Shaping a minibinder against NusB

A tyrosine, with both an aromatic ring and a hydrogen-bonding hydroxyl to offer, sits on a helix at the heart of this site on NusB, a transcription antitermination factor from Bacillota. A 67-residue minibinder addresses the site with its second and third helices. All structures and binding effects described here are model predictions, not experimental findings.

The target sequence is: MEISRNKQHDYAFQVIYSFLILETCKVTIDFQKIIELIYDEPYDEIDVFSKELLIDSLKYQNIIINFVEKYLKNWRFNRLNYCSQAILILSLAEYYYMKDVDKAVIINIAVKLAKKYAGENDYRFINGVLDNCLKENGRIE

The starting binder is: MKKKYTEEDVEEFLEKFVNSGRPVTADGLADYFLENVLDVDDFEDEKFLAEFIANVAKLFFKEYFEK

The two are predicted to dock like this:
Amino acid sequence: MEISRNKQHDYAFQVIYSFLILETCKVTIDFQKIIELIYDEPYDEIDVFSKELLIDSLKYQNIIINFVEKYLKNWRFNRLNYCSQAILILSLAEYYYMKDVDKAVIINIAVKLAKKYAGENDYRFINGVLDNCLKENGRIE
Amino acid sequence: MKKKYTEEDVEEFLEKFVNSGRPVTADGLADYFLENVLDVDDFEDEKFLAEFIANVAKLFFKEYFEK
């Protein structure tokens, strides 16, 4: 049974957040196992939207990071807190690689996640970054 | 040396984090992991460290952001 789109975004955030911490620890990461743990489901039973979003986030992570850094004005991406890193990766993956929803929807999702999981003021920062880097008809490359 | 973990270990780690004096936030937890999870050589298999971190995060989000 498919969980709600809001739950799909919440779990996807938790997976990417966990993955970023694990990358910092420099361990070999079984991404599929992390997904199964967070969703509490076997991978084959997880919905297609979640799988596509997470696969695109992982596959295009470095391209997304390099792109976002152009809009961070003297900040490196790795200096952002992990919540902001996860939200930005997820948002650009959905916008540029899944292409199912427009810019305003992506920003609303990101701000909702930031208000829930991040510290005070983070959602304004994320809103500003996404407003600049989500280009109508743009390409991330 | 090398470790496996139990559900009890996950609960204990999260409890120690919450009682650590750090902000009880996702970023506080991330910092706590980096300071208190030993390097990969302390686990029997690298996958156990990854699973441990994911399970602690899952419990944290469940306990503090959903109920």

The tyrosine is target Y17, met by binder A26, A30 and F61. Each design below makes replacements in the current lead, initially the starting binder, and is compared with it.

With A50M+I53R, predicted affinity falls. Binder A50 and I53, on helix 3, both rest against target L22, and the variant has no reliable binding pose. Crowding by methionine or the arrival of a charge beside leucine could each be responsible.

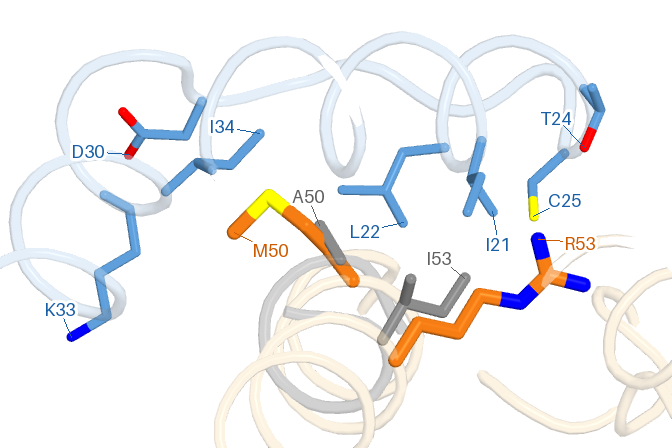
A50M+I53R near target L22 and I34, with old side chains in gray, new ones in orange and target residues in blue. In every panel, a dashed line is a polar contact in that particular model; the discussion ignores those that don't recur across predictions.

D27Q+E46K raises predicted affinity and becomes the current lead. On binder helix 2, D27 hydrogen-bonds to target N81 but lies near the like charge of target D122. Neutral glutamine stays against N81 and bonds to the backbone of target Y82 instead. On helix 3, lysine gives up the hydrogen bonds from E46 to target T28 and only grazes that loop. Relief of repulsion plausibly outweighs this loss, though the replacements are not separated.

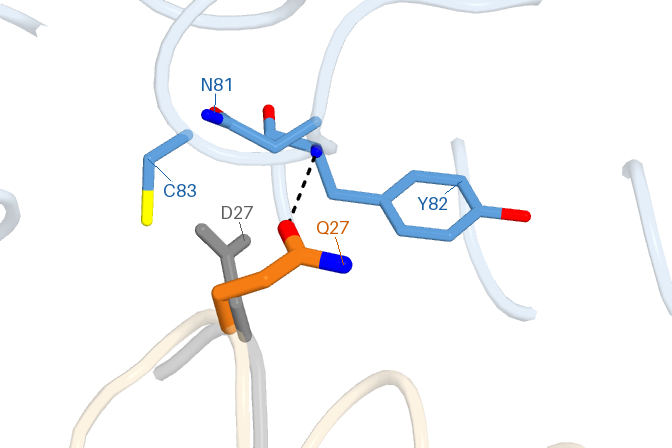
D27Q beside target N81, Y82 and C83.

Predicted affinity falls with A30V+F33H. Valine keeps alanine's contacts with target Y17, I21 and Y82, but the backbone hydrogen bond to Y17 disappears, as does the contact of binder L34 with Y82. Histidine still meets I21, offering a more polar partner than phenylalanine. New contacts elsewhere apparently do not compensate.

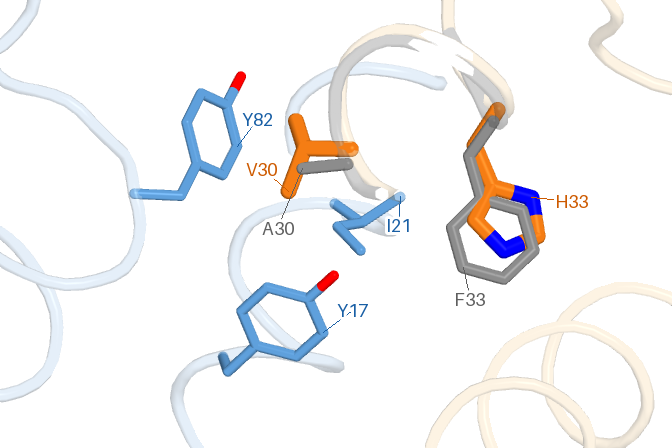
A30V+F33H with target Y17, I21 and Y82.

A26P+N55T brings a rise in predicted affinity and is carried forward. Proline, on helix 2, preserves the backbone hydrogen bond to target Y17 and extends the packing to target C83 and Y117. Binder position 55 only brushes target L37 before and after, so the compact, nonpolar proline ring is the likelier contributor.

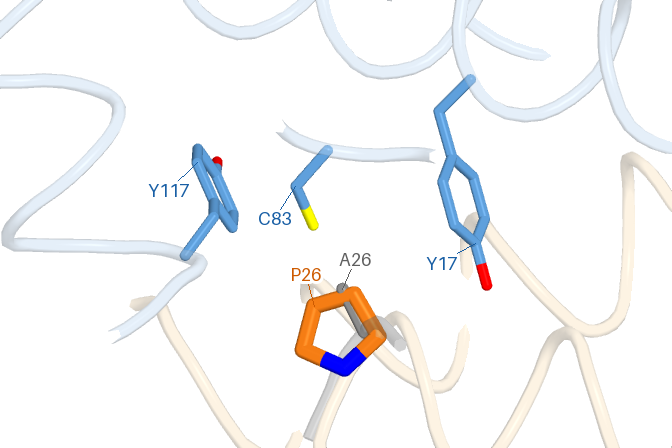
A26P among target Y17, C83 and Y117.

For K58F+F61Y, predicted affinity falls sharply. In the current lead, helix 3 lays K58 against target I38 and F61 among target F13, Q14, Y17 and Y117. No dependable pose emerges for the variant. An added hydroxyl may fit poorly in this aromatic cluster, but exchanging flexible lysine for a rigid ring could also contribute.

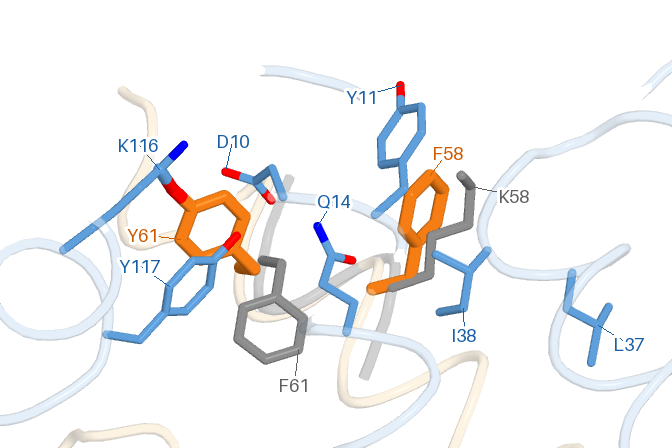
K58F+F61Y near target Q14, L37, I38 and Y117.

V37I+L49V raises predicted affinity, giving a new current lead. Neither binder position has a steady contact in the preceding lead. Now I37 on helix 2 reaches target C25, and V49 on helix 3 settles against target V27. Small adjustments of hydrophobic shape seem to improve the fit at this edge.

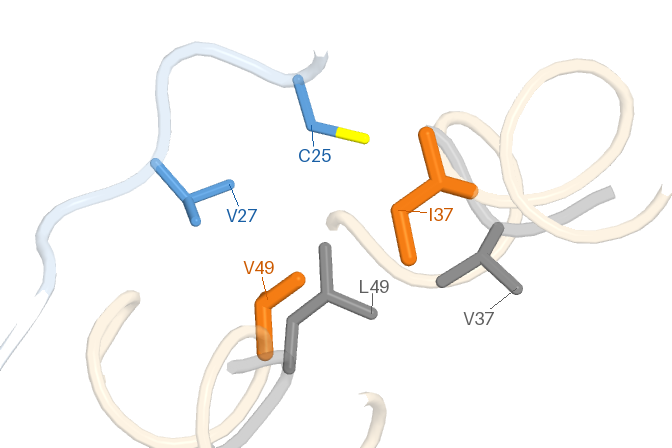
V37I+L49V beside target C25 and V27.

A large fall in predicted affinity follows L29M+A50I. Methionine on helix 2 meets target Y17 more fully than leucine does, and isoleucine adds target I29 to the contact with L22. However, binder V49 loses target V27, and binder A54 shifts from target I34 to L37. Extra bulk may push helix 3 out of its seat.

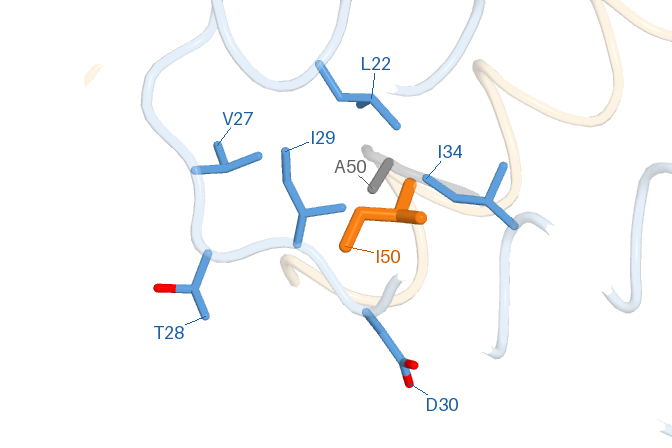
A50I among target L22, V27, I29 and I34.

With F33V+F61Y, predicted affinity also falls steeply. The pose becomes uncertain, so no new contacts can be trusted. Valine may be too short to cover target I21 as binder F33 does, and tyrosine again brings a hydroxyl to the aromatic cluster.

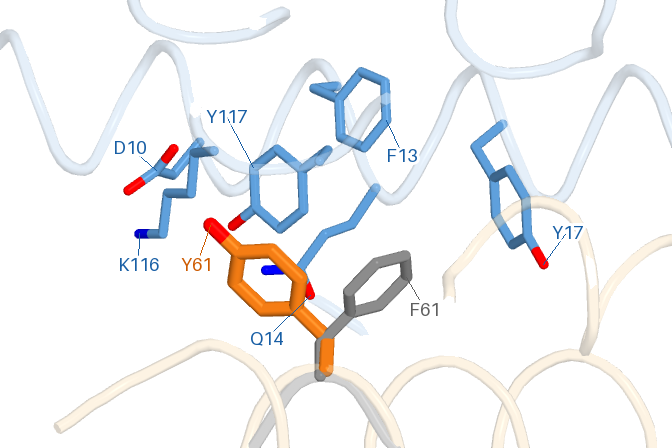
F61Y, laid onto the earlier design's pose, among target F13, Q14, Y17 and Y117.

Q27K+F61M lowers predicted affinity greatly. Lysine remains against target N81 but lacks glutamine's hydrogen bond to the Y82 backbone. Methionine retains target Q14, Y17 and Y117 while losing F13, suggesting that a flexible chain fills this space less well than a flat ring. Either loss could drive the result.

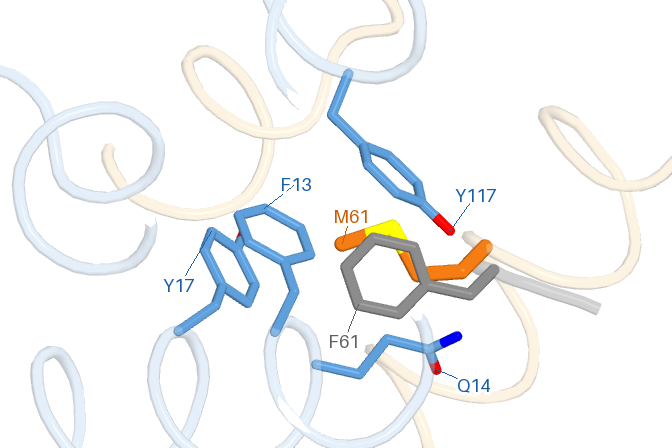
F61M with target F13, Q14, Y17 and Y117.

Predicted affinity rises with I53V+F65Y+K67N, which becomes the current lead. The smaller valine still meets target L22, and neighboring binder A54 gains target L37. Tyrosine, near the end of helix 3, keeps phenylalanine's packing on target K116 and Y117 and adds a hydrogen bond involving backbone with K116. Binder position 67 has no steady contact either way. Closer seating of the helix and the added bond may both help.

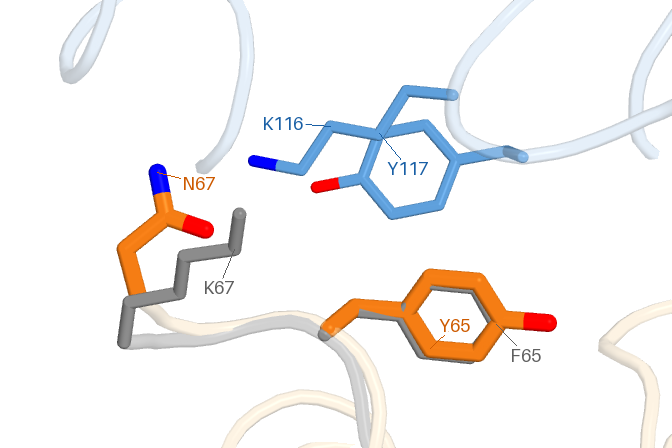
F65Y+K67N near target K116 and Y117.

Under A50G+E51L, predicted affinity falls. Glycine lacks the methyl group that rests on target L22, leaves only glancing contacts, and may loosen the helix. Binder E51 lies along target K33 and L37, whereas leucine keeps only K33. Binder A54 also loses L37.

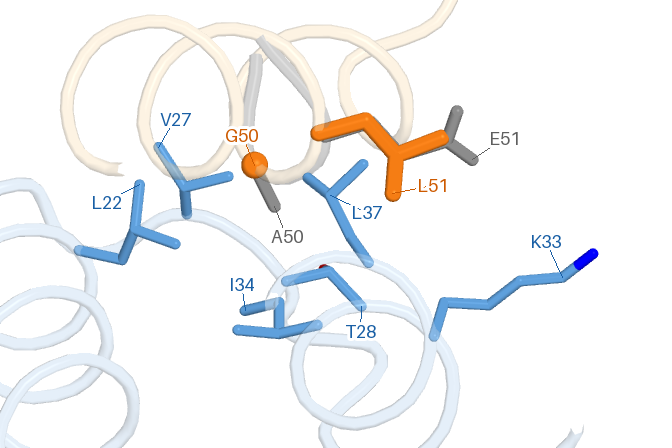
A50G+E51L near target L22, K33, I34 and L37.

A30S+A54R produces a large fall in predicted affinity. Serine keeps alanine's neighbors but, like valine, loses the backbone hydrogen bond to target Y17. Arginine gives up target I34 and brings a positive charge close to target K33, while binder A50 and E51 lose their packing. Repulsion and bulk probably both disturb helix 3.

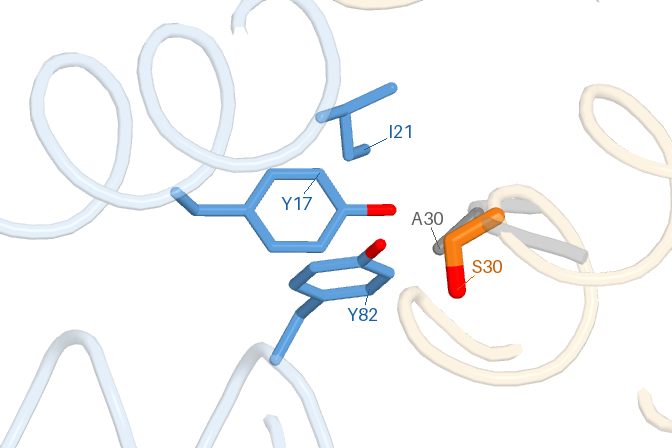
A30S with target Y17, I21 and Y82.

E12Q+L14V+T55A lowers predicted affinity. Binder positions 12 and 14, on helix 1, make no steady target contact before or after, and alanine at 55 loses only a faint touch on target L37. The contacts do not explain this result.

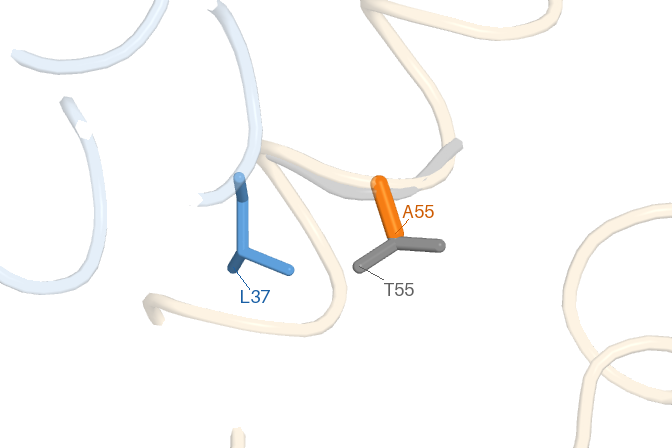
T55A near target L37.

With F61Y+Y65W+E66D, predicted affinity falls heavily. The replacements alter the ring in the aromatic cluster, enlarge the one against target K116 and Y117, and shorten binder E66, which forms a salt bridge with target K7. As in the other designs containing F61Y, no credible pose results, which casts suspicion on that replacement without isolating it.

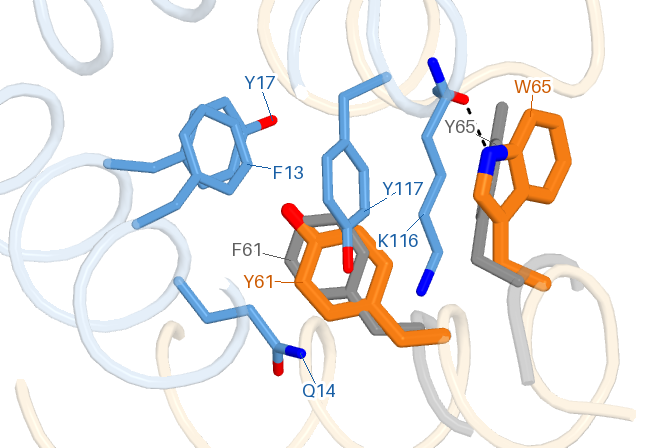
F61Y+Y65W among target F13, Q14, Y17, K116 and Y117.

Predicted affinity falls for E35D+E51L. Binder position 35 remains without steady contact, and this time leucine keeps both target K33 and L37. Binder A54 again loses L37, while binder K58 moves its backbone hydrogen bond from target I38 to L37 and gains a salt bridge with target D40. The contacts give no clear verdict, though glutamate may simply be a better neighbor for the positive K33.

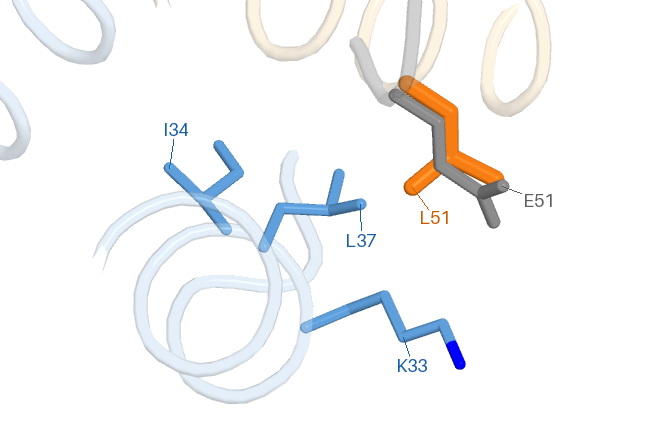
E51L beside target K33, I34 and L37.

A30L+V53A makes predicted affinity fall sharply. The variant cannot be placed with confidence. Leucine is probably too large for the space alanine occupies among target Y17, I21 and Y82, while alanine at binder position 53 may leave target L22 poorly covered.

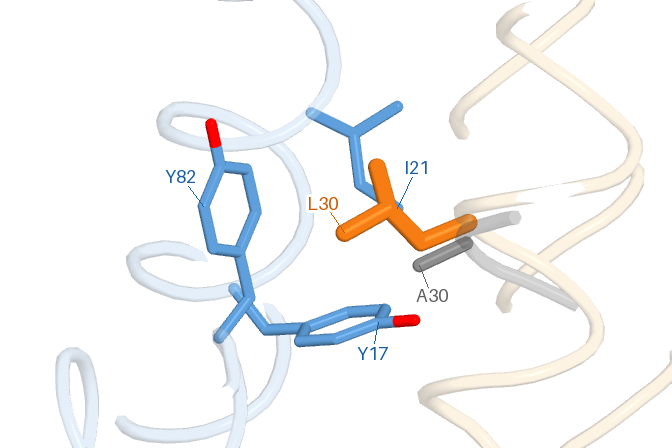
A30L with target Y17, I21 and Y82.

The best design is therefore the lead established by I53V+F65Y+K67N, which also carries D27Q+E46K, A26P+N55T and V37I+L49V. Its predicted affinity is far above that of the starting binder, and its interface is modelled with confidence. In this model, binder L38 rather than I37 supplies the contact with target C25.

Its sequence is: MKKKYTEEDVEEFLEKFVNSGRPVTPQGLADYFLENILDVDDFEDKKFVAEFVATVAKLFFKEYYEN

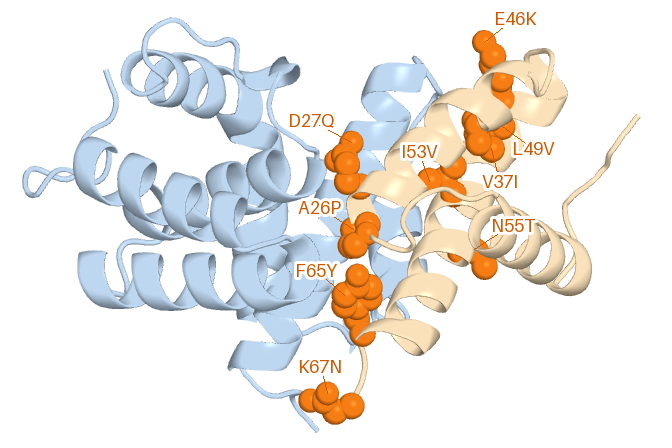
The whole final complex, with the target in pale blue, the binder in pale orange and side chains that differ from the start as orange spheres.

The predictions favor a close, largely nonpolar fit around target Y17, although replacements made in groups leave individual preferences as inferences. On binder helix 2, this means proline at 26 and alanine at 30, both hydrogen-bonded to Y17 through backbone, neutral glutamine at 27 for the target Y82 backbone, and phenylalanine at 33 over target I21. On helix 3, it means compact V49, A50, V53 and A54 against target V27, L22, I34 and L37, with E51 beside target K33 and K58 at target I38. Phenylalanine suits binder position 61 in the aromatic cluster, while tyrosine suits 65 beside target K116, followed by E66 for the salt bridge to target K7.

The same predictions argue against extra bulk at binder positions 30, 50 and 54, serine at 30, glycine at 50, leucine at 51, and tyrosine or methionine at 61. They also disfavor like charges close to target K33 or D122.